Variants of a minibinder against a tail assembly chaperone

The starting design was an 82-residue minibinder that laid two helices against a mostly helical face of its target, a tail assembly chaperone from Pseudomonadota (possibly one domain of it). All structures and binding outcomes here were predicted by computer, not measured.

Target sequence: MAQVIALGVGTEAFEFKVTNGEYNKFVDRMASGKSVQSAFNLLTATVDIKQRATLKDLLVDEENQPQAKLVMDLVGELTEAFTSDLPEVVKLQTSNSNSADAMATSNS

Starting design: MTVAELDRAYPRRVRRRRAYHRLLRQRLNAVLDRQSPGGGPEAEARRRRVLKEVDDMHAQSMPDLREAYLELRRELAREEAA

Predicted starting complex, target first:
């Protein structure tokens, strides 16, 4: 049902609980042409509630506008991790729920 | 993590990302088809915009992945030499 994914941004680690429902909303919104908004919504909706304010502060610039590259990069890592546990191509590695991007985080 | 472990992990990460891009593209096309079954100029414009953005993100993400790999590799190699 929900999959917990840990991702790092700089030196901070964030936990996300992603469900198929939230992922499907993300894809639907992407298809409607609002990619940055869709990504921002997914990230803020799925991150641990205790970390939400901190994540939002990291994702926006000084003018309170989403930093498009950072938002899209982070959602890309999140959704890639989420979908890689689902496809049959990853079944050789799928006995473990750990899906963090070790190249981008310090929590490993 | 060793340099050797990183060098083995990097090609797998590249393949995973390419598979992800193909899957996302397939899912977006399916949604776009359902939302605009008759097509038309506005639907085609939206499809081009959505897919171009996803393709551009993927294209940028691959050099970013390579740069992250090379930077980490340099750090690990320095640590192993010390």
């Amino acid at each position: 049902m929900a999959q917990v994914i840990a991702l790092g941004v700089g030196t901070e680690a964030f936990e996300f609980k992603v469900t198929n429902g939230e992922y499907n909303k993300f894809v639907d919104r992407m298809a409607s042409g609002k990619s940055v908004q869709s990504a921002f919504n997914l990230l803020t909706a799925t991150v641990d509630i205790k970390q939400r304010a901190t994540l939002k502060d990291l994702l926006v610039d000084e003018e309170n506008q989403p930093q498009a590259k950072l938002v899209m990069d982070l959602v890309g890592e999140l959704t890639e991790a989420f979908t890689s546990d689902l496809p049959e191509v990853v079944k050789l590695q799928t006995s473990n729920s750990n899906s963090a991007d070790a190249m981008a985080t310090s929590n490993s | 993590m060793t340099v050797a472990e990183l060098d083995r992990a990097y090609p797998r990460r590249v393949r995973r990302r390419r598979a992800y891009h193909r899957l996302l593209r397939q899912r977006l096309n399916a949604v776009l088809d359902r939302q605009s079954p008759g097509g038309g100029p506005e639907a085609e414009a939206r499809r081009r915009r959505v897919l171009k953005e996803v393709d551009d993100m993927h294209a940028q993400s691959m050099p970013d992945l390579r740069e992250a790999y090379l930077e980490l590799r340099r750090e690990l190699a320095r640590e192993e030499a010390a």

On the binder's first helix, Arg13, Arg16 and Arg17 formed salt bridges with an acidic patch made of target Glu77 and Glu80, and Tyr20 hydrogen-bonded to target Thr79. Binder Leu28, Val31 and Leu32 gathered around target Ala31, joined by Val50 from the second helix. Further along that helix, Glu53, Met57 and Asp64 met target Ser35, Met72 and Lys69, respectively.

Trial 1. Swapping leucine 28 to proline was predicted to diminish binding greatly. Binder Leu28 had rested against target Val27, Met30 and Ala31, whereas the variant could not be placed reliably. Proline offers less nonpolar surface and lacks a backbone hydrogen-bond donor, so it probably disturbed both this contact and the first helix.

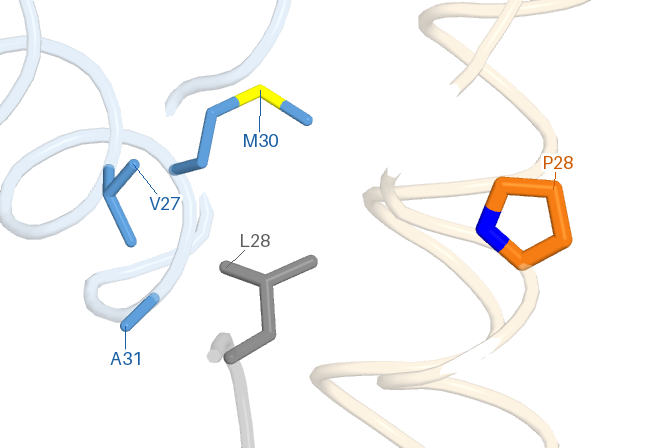
Leucine 28 to proline, overlaid on the earlier pose, with the old side chain gray, the new one orange and target Val27, Met30 and Ala31 blue. Throughout, dashed lines are the polar contacts of just the one model drawn; only those that persist from model to model count as bonds in the text.

Trial 2. With arginine 17 to serine and arginine 27 to aspartate, the binder was predicted to bind far more weakly. No dependable pose emerged. Binder Arg17 had bridged to target Glu77 and Glu80, and Arg27 had leaned on target Tyr23. Losing charge opposite the acidic patch was a plausible cause, but the trial did not separate the swaps.

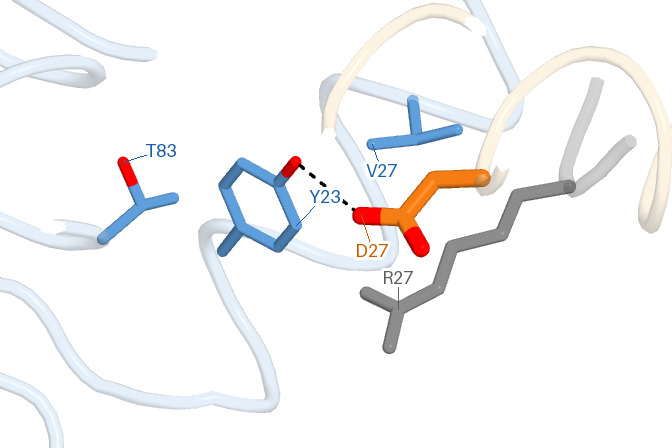
Arginine 27 to aspartate, with target Tyr23, Val27 and Thr83.

Trial 3. Changing valine 31 to alanine was predicted to boost binding. The valine, on the first helix, had pressed against target Ala31, while the alanine only grazed target Val27, Asp28 and Ala31. The binder shifted, and its Gln35 gained a hydrogen bond to the backbone of target Asp28. A smaller side chain may have let the helix settle more favorably. This variant became the working design.

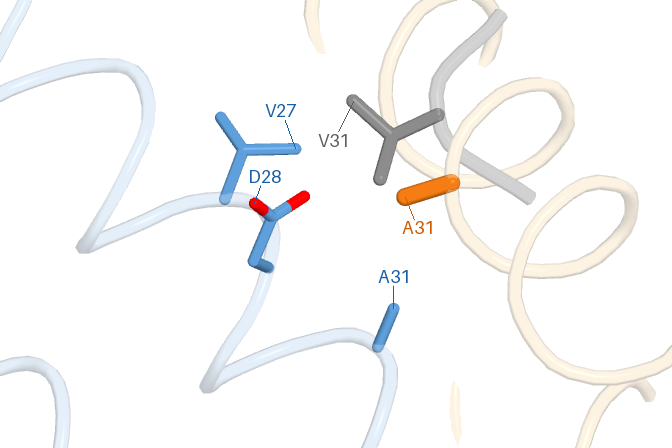
Valine 31 to alanine, with target Val27, Asp28 and Ala31.

Trial 4. Arginine 13 to lysine, together with tyrosine 20 to isoleucine, was predicted to diminish binding sharply. Binder Lys13 bridged to target Glu80 but not Glu77, and Ile20 touched Glu80 without the tyrosine's hold on target Thr79. In the shifted pose, binder Arg16 exchanged its Glu80 contacts for a hydrogen bond to target Ser84, and binder Arg46 left target Ser32. A looser grip on the acidic patch may have been responsible, though neither swap could be singled out.

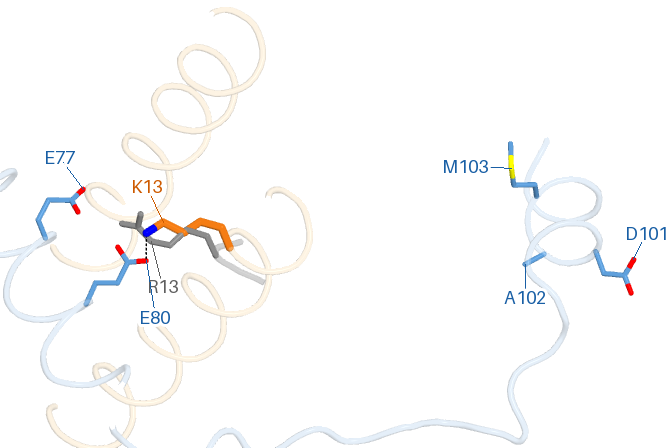
Arginine 13 to lysine, with target Glu77, Glu80, Asp101, Ala102 and Met103.

Trial 5. The methionine 57 to histidine variant was predicted to bind more tightly. As the pose adjusted, this second-helix position kept its contact with target Met72 and added a hydrogen bond to target Asp73. Histidine, with a flat ring and polar nitrogens, probably suited a spot where nonpolar and acidic side chains adjoined. The swap was carried forward.

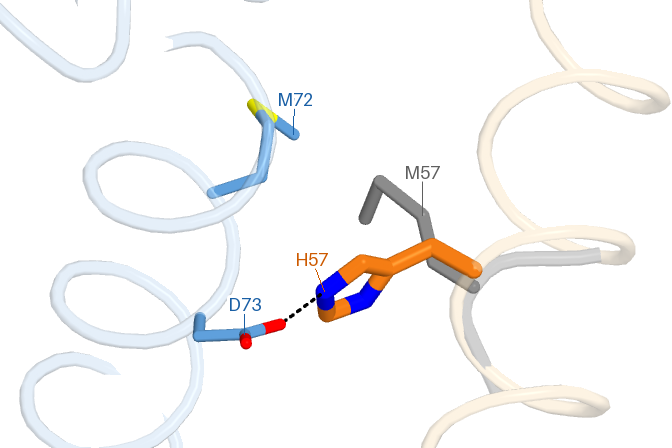
Methionine 57 to histidine, with target Met72 and Asp73.

Trial 6. Swapping tyrosine 20 to phenylalanine left predicted binding essentially unchanged. The pose moved and the hydrogen bond to target Thr79 disappeared, but the ring still lay against Thr79 and Glu80. The hydroxyl therefore seemed to add little. The working design retained Tyr20.

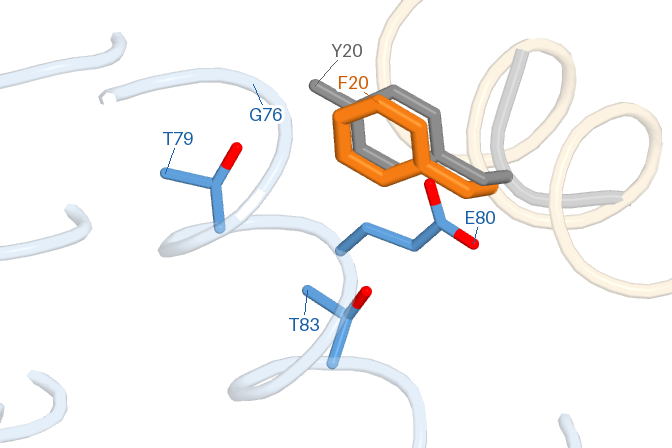
Tyrosine 20 to phenylalanine, with the old binder overlaid on the new pose near target Gly76, Thr79, Glu80 and Thr83.

Trial 7. Combining arginine 13 to lysine with arginine 27 to aspartate was predicted to boost binding. Binder Arg13 had by now only skimmed target Glu80 and Asp101, whereas Lys13 formed salt bridges with Glu77 and Glu80. Binder Asp27 kept the arginine's contact with target Val27 and also lay against target Tyr23, forming a hydrogen bond with it. The pose shifted, bringing binder Tyr20 against target Thr83. Either swap could have supplied the gain, and both entered the working design. Each had earlier belonged to an unfavorable pair, a caution against judging one swap from a combination.

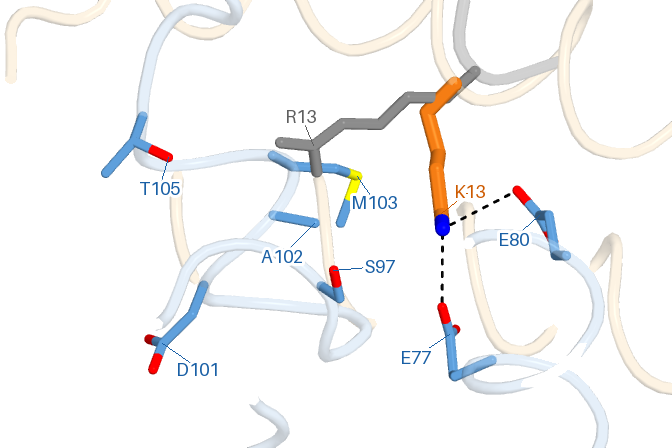
Arginine 13 to lysine, with target residues including Glu77, Glu80 and Asp101.

Trial 8. A variant carrying arginine 17 to asparagine and valine 50 to serine was predicted to bind much more weakly. Its position on the target was uncertain. Neutral asparagine could not replace the salt bridges from binder Arg17 to target Glu77 and Glu80, and serine offered less nonpolar surface for target Ala31. Either loss, or both, may have mattered.

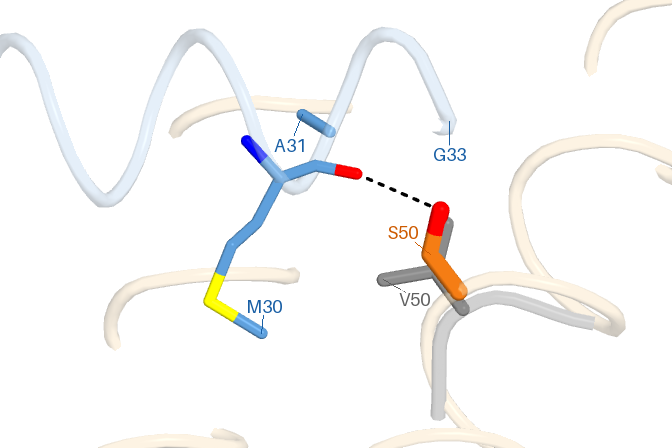
Valine 50 to serine, with target Met30, Ala31 and Gly33.

Trial 9. Arginine 16 to histidine plus arginine 46 to threonine was predicted to diminish binding. Binder Arg16 had lain along target Glu80 and Ser84, with a salt bridge to the former, but His16 merely brushed Glu80 in the altered pose. On the second helix, Arg46 had met target Ser32, while Thr46 scarcely reached target Ala31. The shorter side chains apparently spanned the gap less well, although their separate costs were unknown.

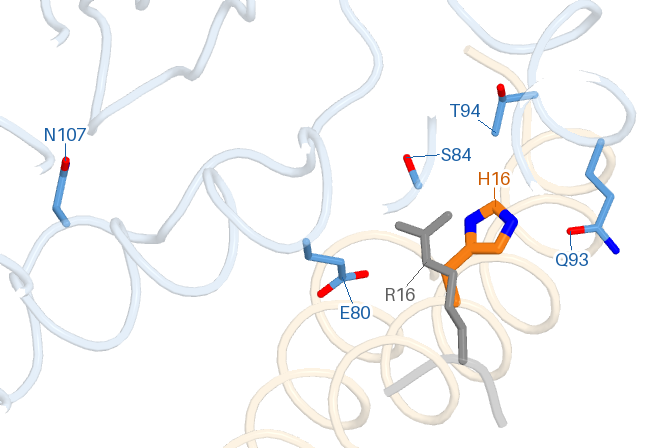
Arginine 16 to histidine, with target Glu80, Ser84, Gln93, Thr94 and Asn107.

Trial 10. After a swap of leucine 24 to tryptophan, the design was predicted to bind far more weakly. The leucine, on the first helix, had lightly touched target Tyr23 and Phe26, and the tryptophan pressed against both, plus Val27 and Met30. However, the binder moved, parting its Tyr20 from target Thr83 and its Leu28 from target Val27. The bulky ring probably acted as a wedge, making contacts at its neighbors' expense.

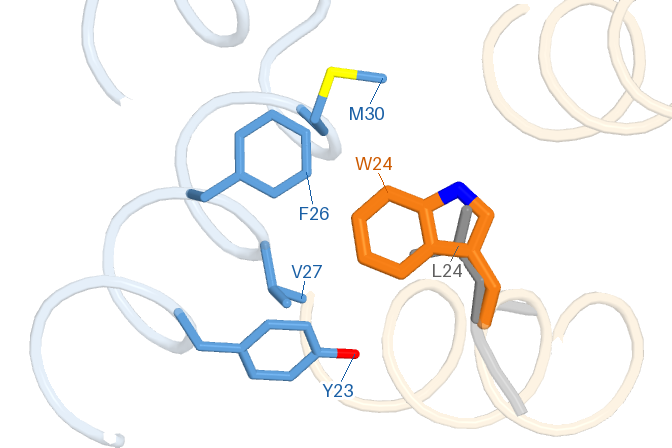
Leucine 24 to tryptophan, with target Tyr23, Phe26, Val27 and Met30.

Trial 11. Pairing valine 50 to glycine with histidine 57 to asparagine was predicted to diminish binding severely. Binder Gly50 lost the contact with target Ala31, and Asn57 only grazed target Met72, with no hydrogen bond to Asp73. The shifted pose also drew binder Leu28 off target Val27. These losses, perhaps compounded by glycine's flexibility within a helix, seemed to outweigh any relief from binder Asp64 moving away from the like-charged target Asp73.

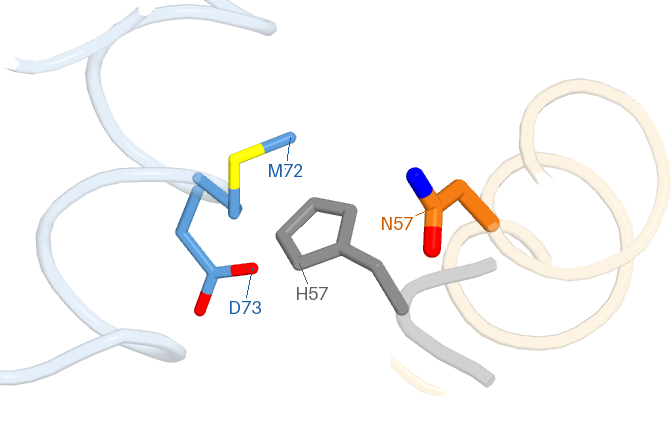
Histidine 57 to asparagine, with target Met72 and Asp73.

Trial 12. The leucine 72 to phenylalanine variant was predicted to bind about as tightly as the working design. Neither side chain, late in the second helix, made lasting contact with the target, which probably explained the indifference. The swap was not kept.

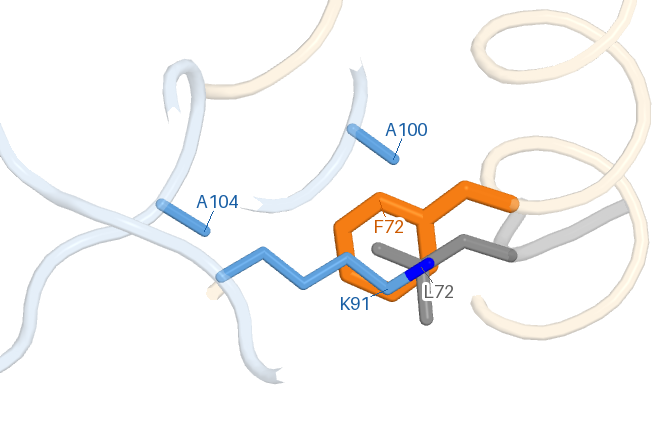
Leucine 72 to phenylalanine, with target Lys91, Ala100 and Ala104.

Trial 13. Changing tyrosine 20 to histidine made no appreciable difference to predicted binding. Binder His20 preserved the hydrogen bond to target Thr79 and the contacts with Thr79 and Glu80, and it hydrogen-bonded to Thr83 where tyrosine had simply rested. One polar ring apparently served as well as the other, and Tyr20 stayed.

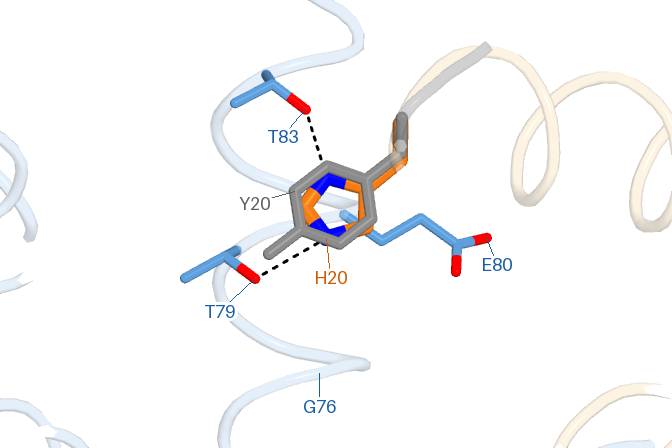
Tyrosine 20 to histidine, with target Gly76, Thr79, Glu80 and Thr83.

Trial 14. With methionine 1 to threonine, predicted binding remained about level. The methionine, in a loop at the binder's amino terminus, had no consistent partner, and threonine made only glancing contact with target Ala104. The position was probably too peripheral to matter, and the swap was set aside.

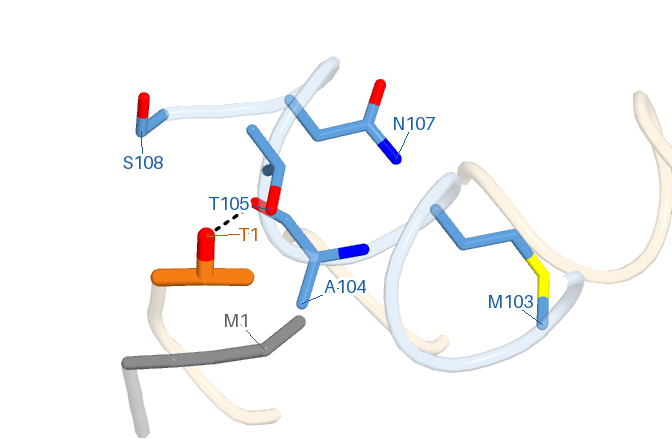
Methionine 1 to threonine, with target Met103, Ala104, Thr105, Asn107 and Ser108.

Trial 15. Tyrosine 20 to alanine was predicted to leave binding much the same. Binder Ala20 still met target Glu80 but not Thr79 or Thr83. As the pose shifted, binder Leu23 left target Thr83 and binder Asp27 no longer nestled against target Tyr23, while binder Lys13 settled against Glu80. The contacts did not explain why these losses cost so little. The working design again kept Tyr20.

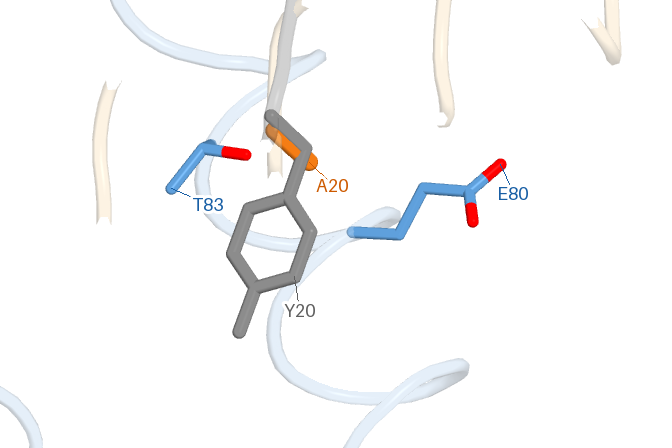
Tyrosine 20 to alanine, with the old binder overlaid on the new pose near target Glu80 and Thr83.

Trial 16. A design with leucine 24 to tryptophan and valine 50 to tyrosine was predicted to bind far more weakly. It yielded no trustworthy pose. Binder Leu24 had sat near target Tyr23 and Phe26, and Val50 against target Ala31, so large rings may have crowded both sites. Because Trp24 had been very unfavorable alone, the tyrosine's own effect remained unclear.

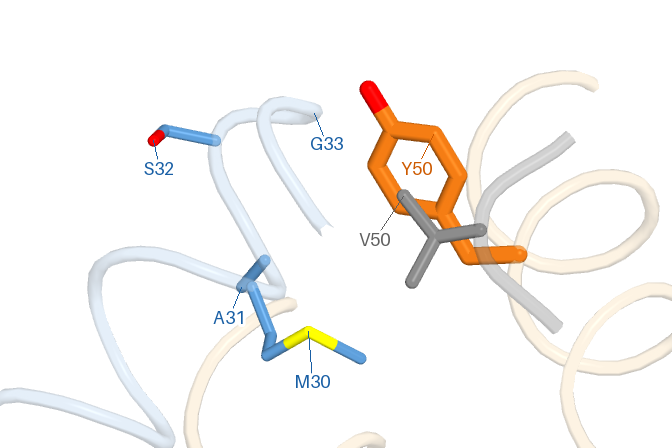
Valine 50 to tyrosine, with target Met30, Ala31, Ser32 and Gly33.

The best design overall was the working design from trial 7, which was predicted to bind far more tightly than the start and had a confidently modelled interface. It carried arginine 13 to lysine, arginine 27 to aspartate, valine 31 to alanine and methionine 57 to histidine.

Final design: MTVAELDRAYPRKVRRRRAYHRLLRQDLNAALDRQSPGGGPEAEARRRRVLKEVDDHHAQSMPDLREAYLELRRELAREEAA

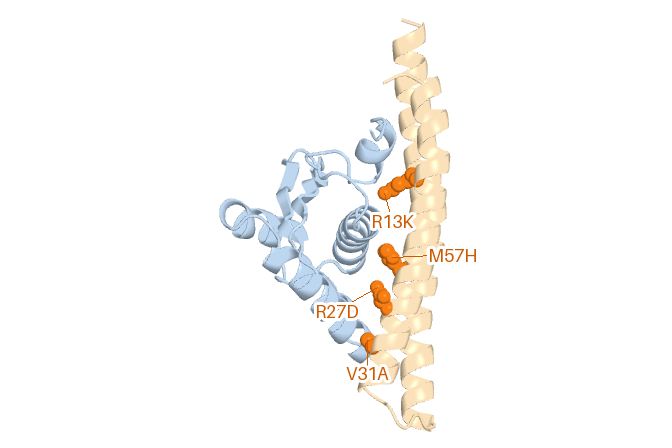
The final complex, with the target pale blue, the binder pale orange and side chains that differ from the start as orange spheres.

The predictions favored long, positively charged side chains opposite target Glu77 and Glu80, supplied by binder Lys13, Arg16 and Arg17. They also favored moderately sized nonpolar residues, binder Leu28, Leu32 and Val50, around target Ala31, with a small alanine at binder position 31. Two binder residues combined close contact with a hydrogen bond: His57 at target Met72 and Asp73, and Asp27, favored jointly with Lys13, at target Tyr23. Binder Arg34 and Gln35 held target Asp28, while binder Glu53 and Asp64 engaged target Ser35 and Lys69.

Binder position 20 tolerated phenylalanine, histidine or alanine, although isoleucine appeared in an unfavorable pair, and the swaps at positions 1 and 72 mattered little. The predictions argued against proline at binder position 28 and tryptophan at 24 and, on the evidence of paired swaps only, against giving up Arg16, Arg17, Arg46 or Val50.